# Editing a nanobody against a YigZ family protein

The target, a YigZ family protein from a Clostridiales bacterium: MEFAKTNEIVEKKSKFLGFLLECEDEETIKKALECLKKEHKKANHICWAGRMKSPFFEKAVDDGEPSGTAGRPILGVMQKKDKQNACIFVVRYFGGIKLGAGGLVRAYAKVAADLLQ

The starting binder, a 125-residue nanobody: QVQLQESGGGLVQAGGSLRLSCAASGRTSSIIVMGWFRKAPGKEREFVAAIILGLDVTYYADSVKGRFAFSRDNAKNTVYLQMNSLKPEDTAVYYCVAYVDSSSSGSSGDDDDYWGQGTQVTVSS

The site is mostly helical. One stretch of the target presents R72, P73, G76, V77 and K80, and another presents A101, G102, V105, R106 and A109, with K12 on a nearby loop. Small and nonpolar residues thus lie among long, positively charged ones.

All structures and effects described here are computed predictions, not measurements. Numbering is sequential along each chain, not by an antibody scheme. Each mutant is made from the parent, the best design so far.

## CDR3 and the far end of CDR2

Problem: Is G109A predicted to gain or lose affinity relative to the parent?

Solution: Neither, so the parent stays. Binder G109, in CDR3, hydrogen bonds through its backbone to target K12, and alanine keeps that bond, which needs no particular side chain. The backbone bond from binder Y60 to target R72 disappears at no apparent cost.

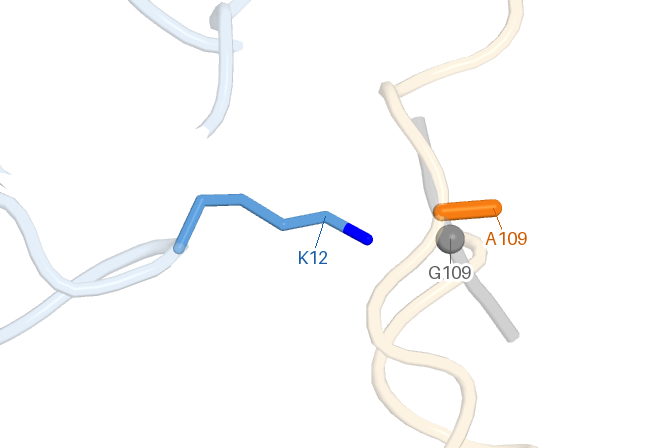
G109A beside target K12, with the old side chain in gray, the new one in orange and the target in blue. Each close-up shows one of several predicted models, with close polar atoms joined by dashes; the description keeps to bonds found in a majority of the models.

Problem: How does Y59R affect predicted binding?

Solution: Very negatively. Binder Y59, in CDR2, rests against target R72, P73 and V105, whereas the arginine mutant has no reliable placement. A positive charge probably suits neither the nonpolar surface nor the target arginine beside it.

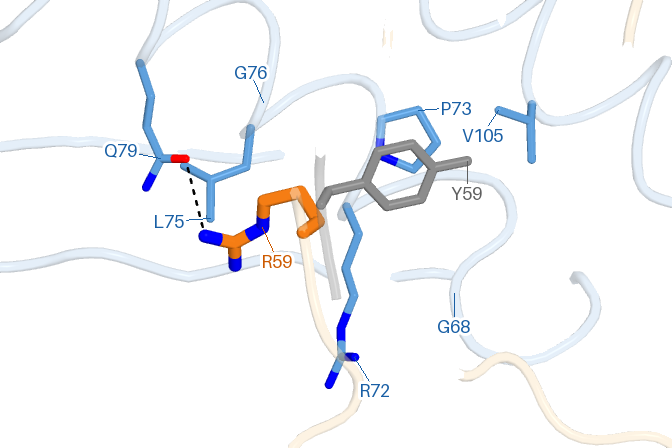
Y59R with target residues including R72, P73, G76 and V105.

Problem: If Y59D were built, would it outbind the parent?

Solution: Probably not; it is predicted to fall far short. The tyrosine's contacts with target R72, P73 and V105 give way to an uncertain complex. Aspartate could in principle pair with the arginine, but nonpolar packing seems to matter more here.

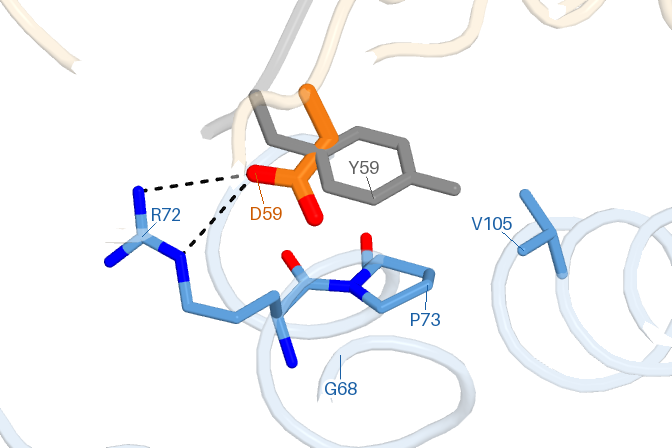
Y59D with target G68, R72, P73 and V105.

Problem: Does D113H raise or lower the predicted affinity?

Solution: It raises it, and this mutant becomes the parent. Binder D113, in CDR3, touches target G100 and hydrogen bonds to the backbone of target A101, while histidine finds no lasting partner. The nanobody shifts: its I32 reaches target G102, its F47 leaves target G68, and its I52 leaves target A109. The benefit may come from this repositioning, though the contacts alone don't explain it.

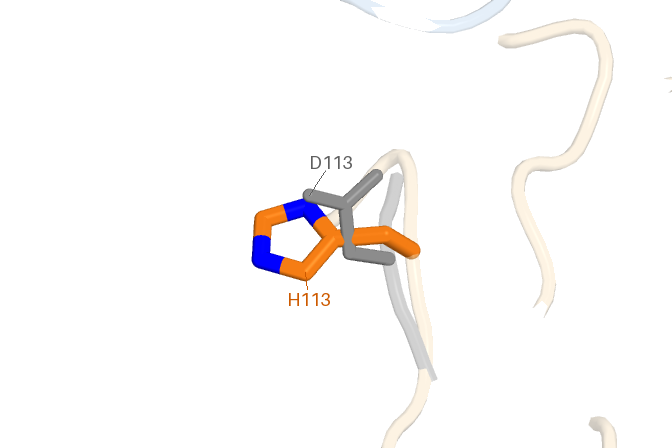
D113H, with the old binder laid onto the new pose and no target residue near enough to draw.

## Against the target's glycines and valines

Problem: What is the expected impact of V57N on binding?

Solution: Strongly negative. Binder V57, in CDR2, lies against target G76, V77 and K80; with asparagine, no convincing complex emerges. A polar amide likely gives up water here without finding hydrogen bonds to replace it.

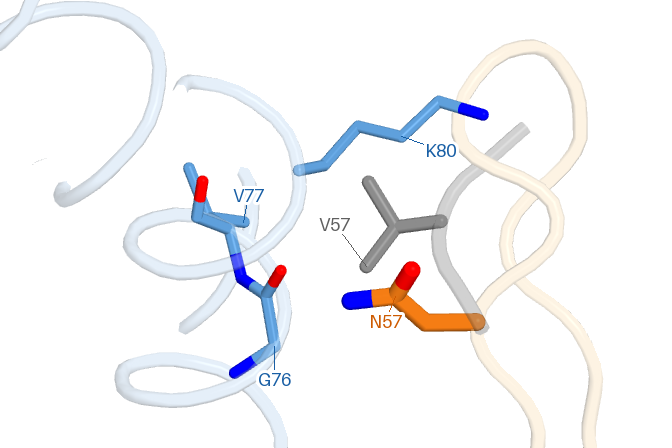
V57N with target G76, V77 and K80.

Problem: Would V33F beat the parent at binding the target?

Solution: Probably not; it trails by a wide predicted margin. Binder V33, in CDR1, meets target V105, but the phenylalanine mutant cannot be placed with confidence. Both side chains are hydrophobic, which suggests that the ring is too large.

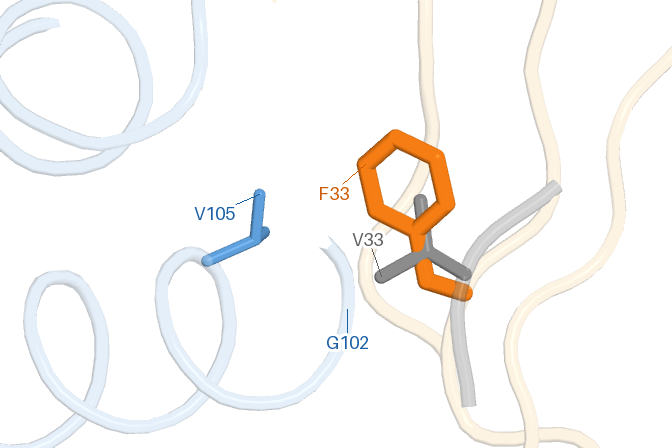
V33F with target G102 and V105.

Problem: Does Y99N gain or lose modelled affinity?

Solution: It loses affinity. Binder Y99, in CDR3, covers target A101 and G102, while asparagine reaches only the glycine. Such small residues leave a fairly flat surface, which a broad ring probably covers better than a short amide.

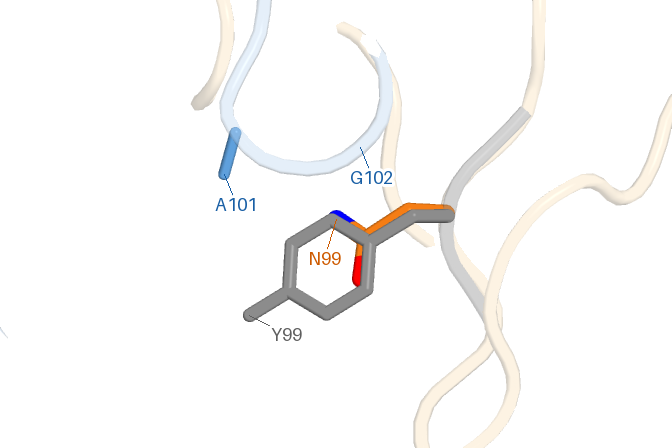
Y99N with target A101 and G102.

Problem: How would you describe the computed effect of I32F on binding?

Solution: Sharply negative. Binder I32, in CDR1, fits against target G102 and R106. Phenylalanine leaves the nanobody's position uncertain, perhaps because a rigid ring cannot settle into the space that isoleucine occupies.

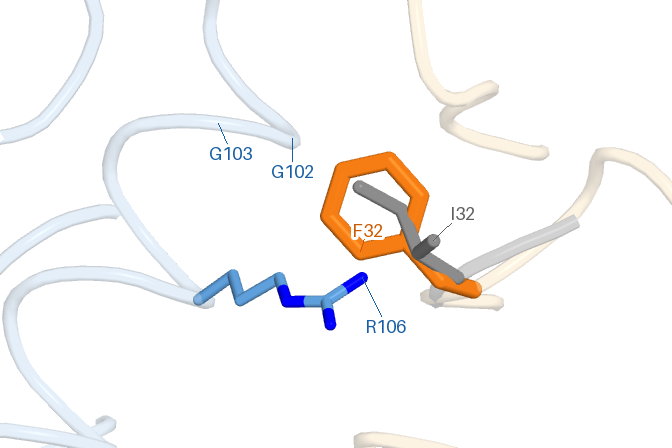
I32F with target G102, G103 and R106.

## CDR2 across the helices

Problem: If L55I were made, would it bind better than the parent?

Solution: Probably not; it is predicted to be much weaker. Binder L55 contacts target A109. Isoleucine trades that packing for a backbone hydrogen bond to target K80, and binder D56 loses its salt bridge to the same lysine. The side chains are equal in size, so branching closer to the backbone may be what unsettles the loop.

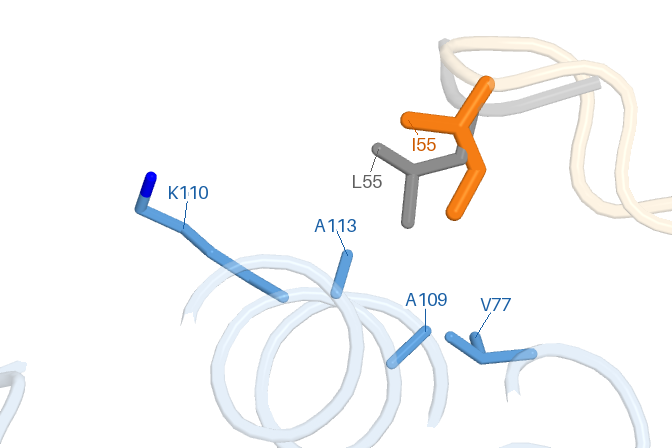
L55I with target V77, A109, K110 and A113.

Problem: Is I52V expected to gain or lose affinity?

Solution: It gains, and the edit joins D113H in the parent. Binder I52 leans on target V105, whereas the shorter valine leans on target R106. The gain comes despite the loss of the salt bridge between binder D56 and target K80. Trimming one carbon may let CDR2 sit more comfortably against the helix while staying nonpolar.

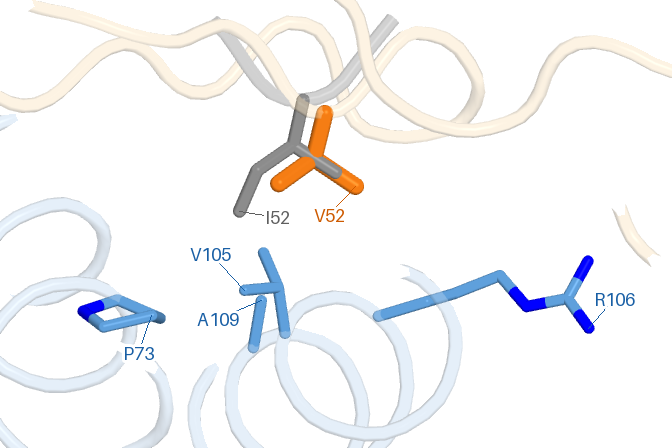
I52V with target P73, V105, R106 and A109.

Problem: What does Y59L do to predicted binding?

Solution: It improves it, and the edit is carried forward. Leucine keeps the binder tyrosine's contacts with target R72 and P73 but gives up target V105. Taken with the arginine and aspartate mutants, this suggests that the position needs an uncharged, hydrophobic side chain against the proline and the arginine's carbon stem, and that a ring is optional.

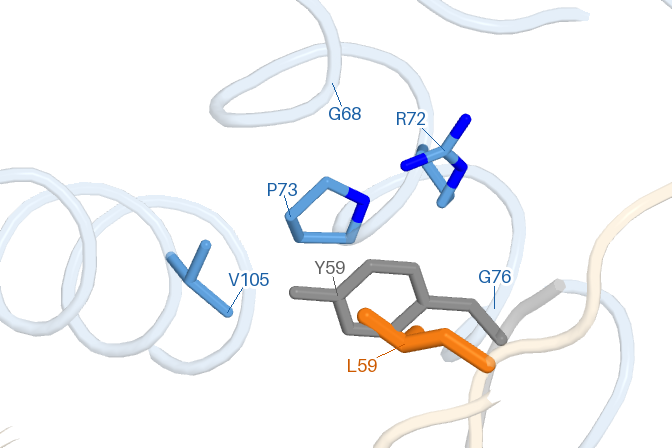
Y59L with target G68, R72, P73, G76 and V105.

## Around target G102 and K80

Problem: Would V33H bind more tightly than this parent?

Solution: Probably not; the prediction puts it far behind. Binder V33 now nestles against target G102 and V105, and histidine yields no dependable binding arrangement. Since polar and nonpolar rings both fare badly here, limited room is the simplest reading.

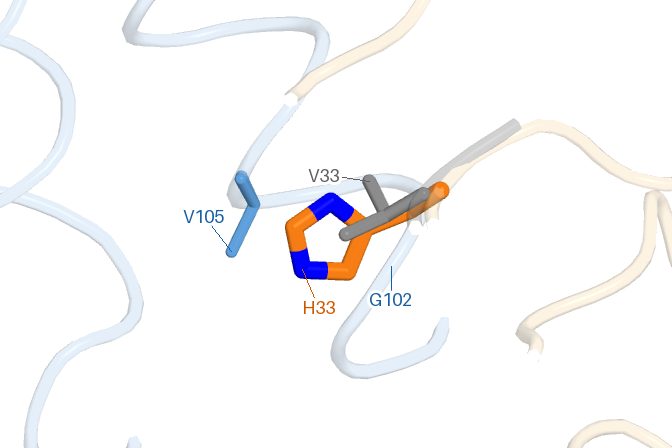
V33H laid onto the earlier design's pose, with target G102 and V105.

Problem: Does predicted affinity rise or fall with D56L?

Solution: It falls. In this parent, binder D56 in CDR2 makes a backbone hydrogen bond to target K80, and leucine keeps it, so the contacts don't explain the loss. A negative charge near the lysine may help even without a salt bridge.

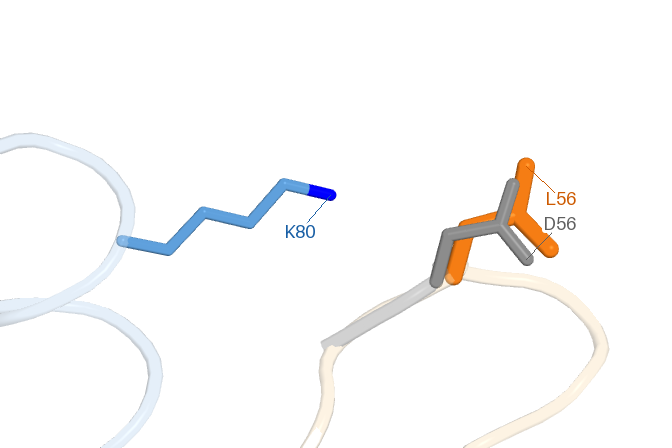
D56L beside target K80.

Problem: How does Y99N affect modelled binding now that the parent includes I52V and Y59L?

Solution: Very negatively. Binder Y99 still lies over target A101 and G102, but this time the asparagine mutant has no trustworthy fit. The larger penalty suggests that the cost of losing the ring depends on the rest of the interface.

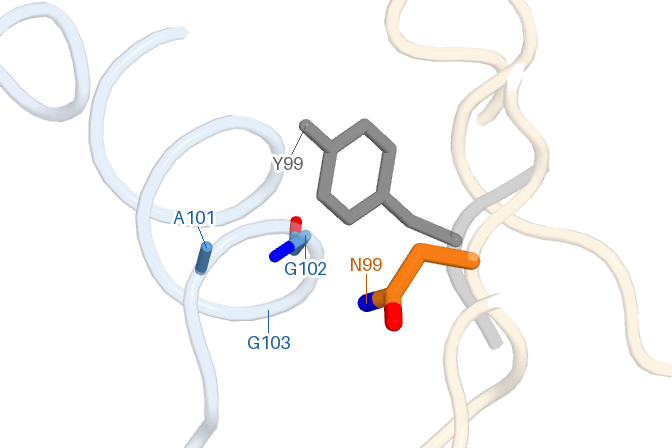
Y99N laid onto the earlier design's pose, with target A101, G102 and G103.

Problem: Assuming V57L were built, would it outbind the parent?

Solution: Probably not; it is expected to fall short. Leucine keeps the binder valine's contacts with target G76 and V77 and adds target K80, but the nanobody moves. Binder V33 swaps target G102 and V105 for R106, and binder I32 also loses target G102. Binder framework residues F37 and F47 pick up target A101 and G68, respectively. The longer side chain seems to lever CDR1 out of place, at a cost the new contacts don't repay.

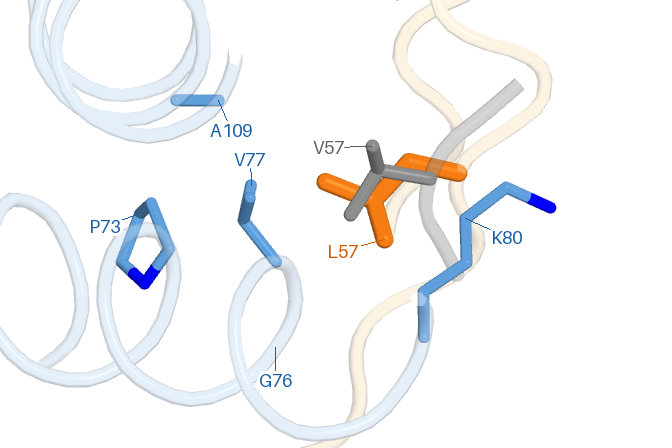
V57L with target P73, G76, V77, K80 and A109.

## The CDR3 edge and the CDR2 face

Problem: Is S103D predicted to gain or lose affinity?

Solution: Neither, and the edit is not kept. Binder S103, in CDR3, only grazes target K12, as does aspartate. The opposite charges apparently don't engage closely enough to matter.

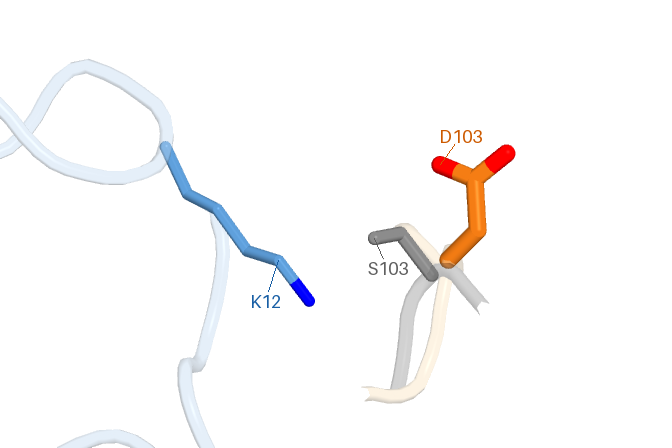
S103D beside target K12.

Problem: What is the computed impact of V52Y on binding?

Solution: Heavily negative. Binder V52 sits against target R106, while tyrosine meets target P73 and V105 and hydrogen bonds to the backbone of target G68. The pose changes, bringing binder F37 to target S67 and moving binder L55 from target K110 to G76 and V77. Binder I32 loses target R106, and binder V33 loses target G102. The bulky ring probably makes room for itself at the expense of CDR1's packing.

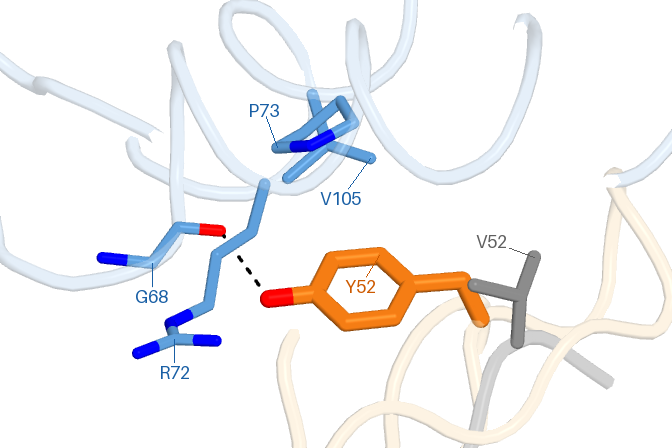
V52Y, with the old binder laid onto the new pose, near target G68, R72, P73 and V105.

Problem: Would L55F beat the parent at binding?

Solution: Probably not; it is predicted to be weaker. Binder L55 now touches target A109 and K110 and makes a backbone hydrogen bond to target K80. Phenylalanine keeps the packing and extends it to target A113, but loses the bond. Since L55I makes that bond and still does poorly, leucine's particular shape is likely what counts.

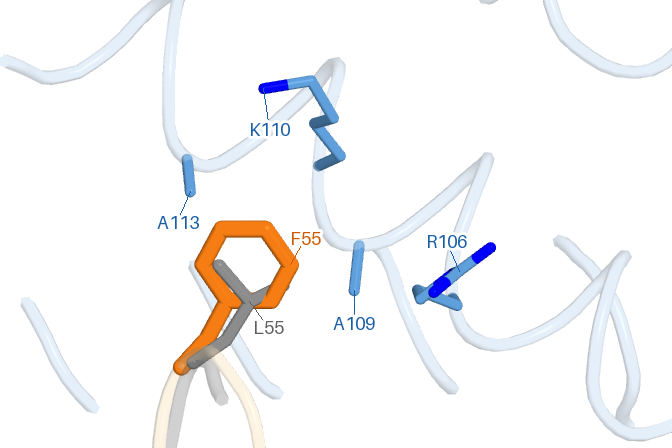
L55F with target R106, A109, K110 and A113.

## The whole interface

The best design carries I52V, Y59L and D113H: QVQLQESGGGLVQAGGSLRLSCAASGRTSSIIVMGWFRKAPGKEREFVAAIVLGLDVTLYADSVKGRFAFSRDNAKNTVYLQMNSLKPEDTAVYYCVAYVDSSSSGSSGDDDHYWGQGTQVTVSS

It is predicted to bind far better than the starting nanobody, with a confidently modelled interface. Alongside the packing described above, binder F47 rests on target R72, and salt bridges link binder K65 to target E58 and binder D101 to target K12 and R106.

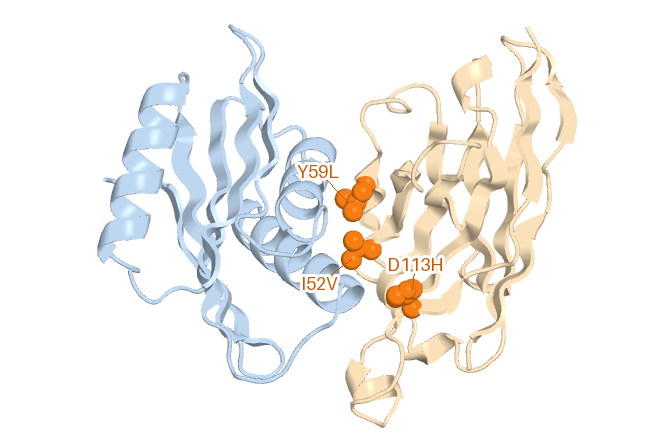
The final complex, with the target in pale blue, the binder in pale orange and the side chains changed by I52V, Y59L and D113H as orange spheres.

The predictions favor a closely fitted, mostly nonpolar face against this target's helices. In the binder's CDR1, that means I32 and V33 over target G102, V105 and R106. In CDR2, it means small valines at 52 and 57, leucine at 55 against target A109 and K110, and leucine at 59 against target R72 and P73. Aspartate is preferred to leucine at binder position 56, near target K80. In CDR3, the predictions favor the broad Y99 over target A101 and G102, and histidine over aspartate at 113, while the edits at 103 and 109 make little difference.

They argue against rings at binder positions 32, 33, 52 and 55, isoleucine at 55, a longer side chain at 57, a charge at 59, and a short polar amide at 57 or 99. Extra contacts from a larger side chain are not expected to help when they displace the packing already there.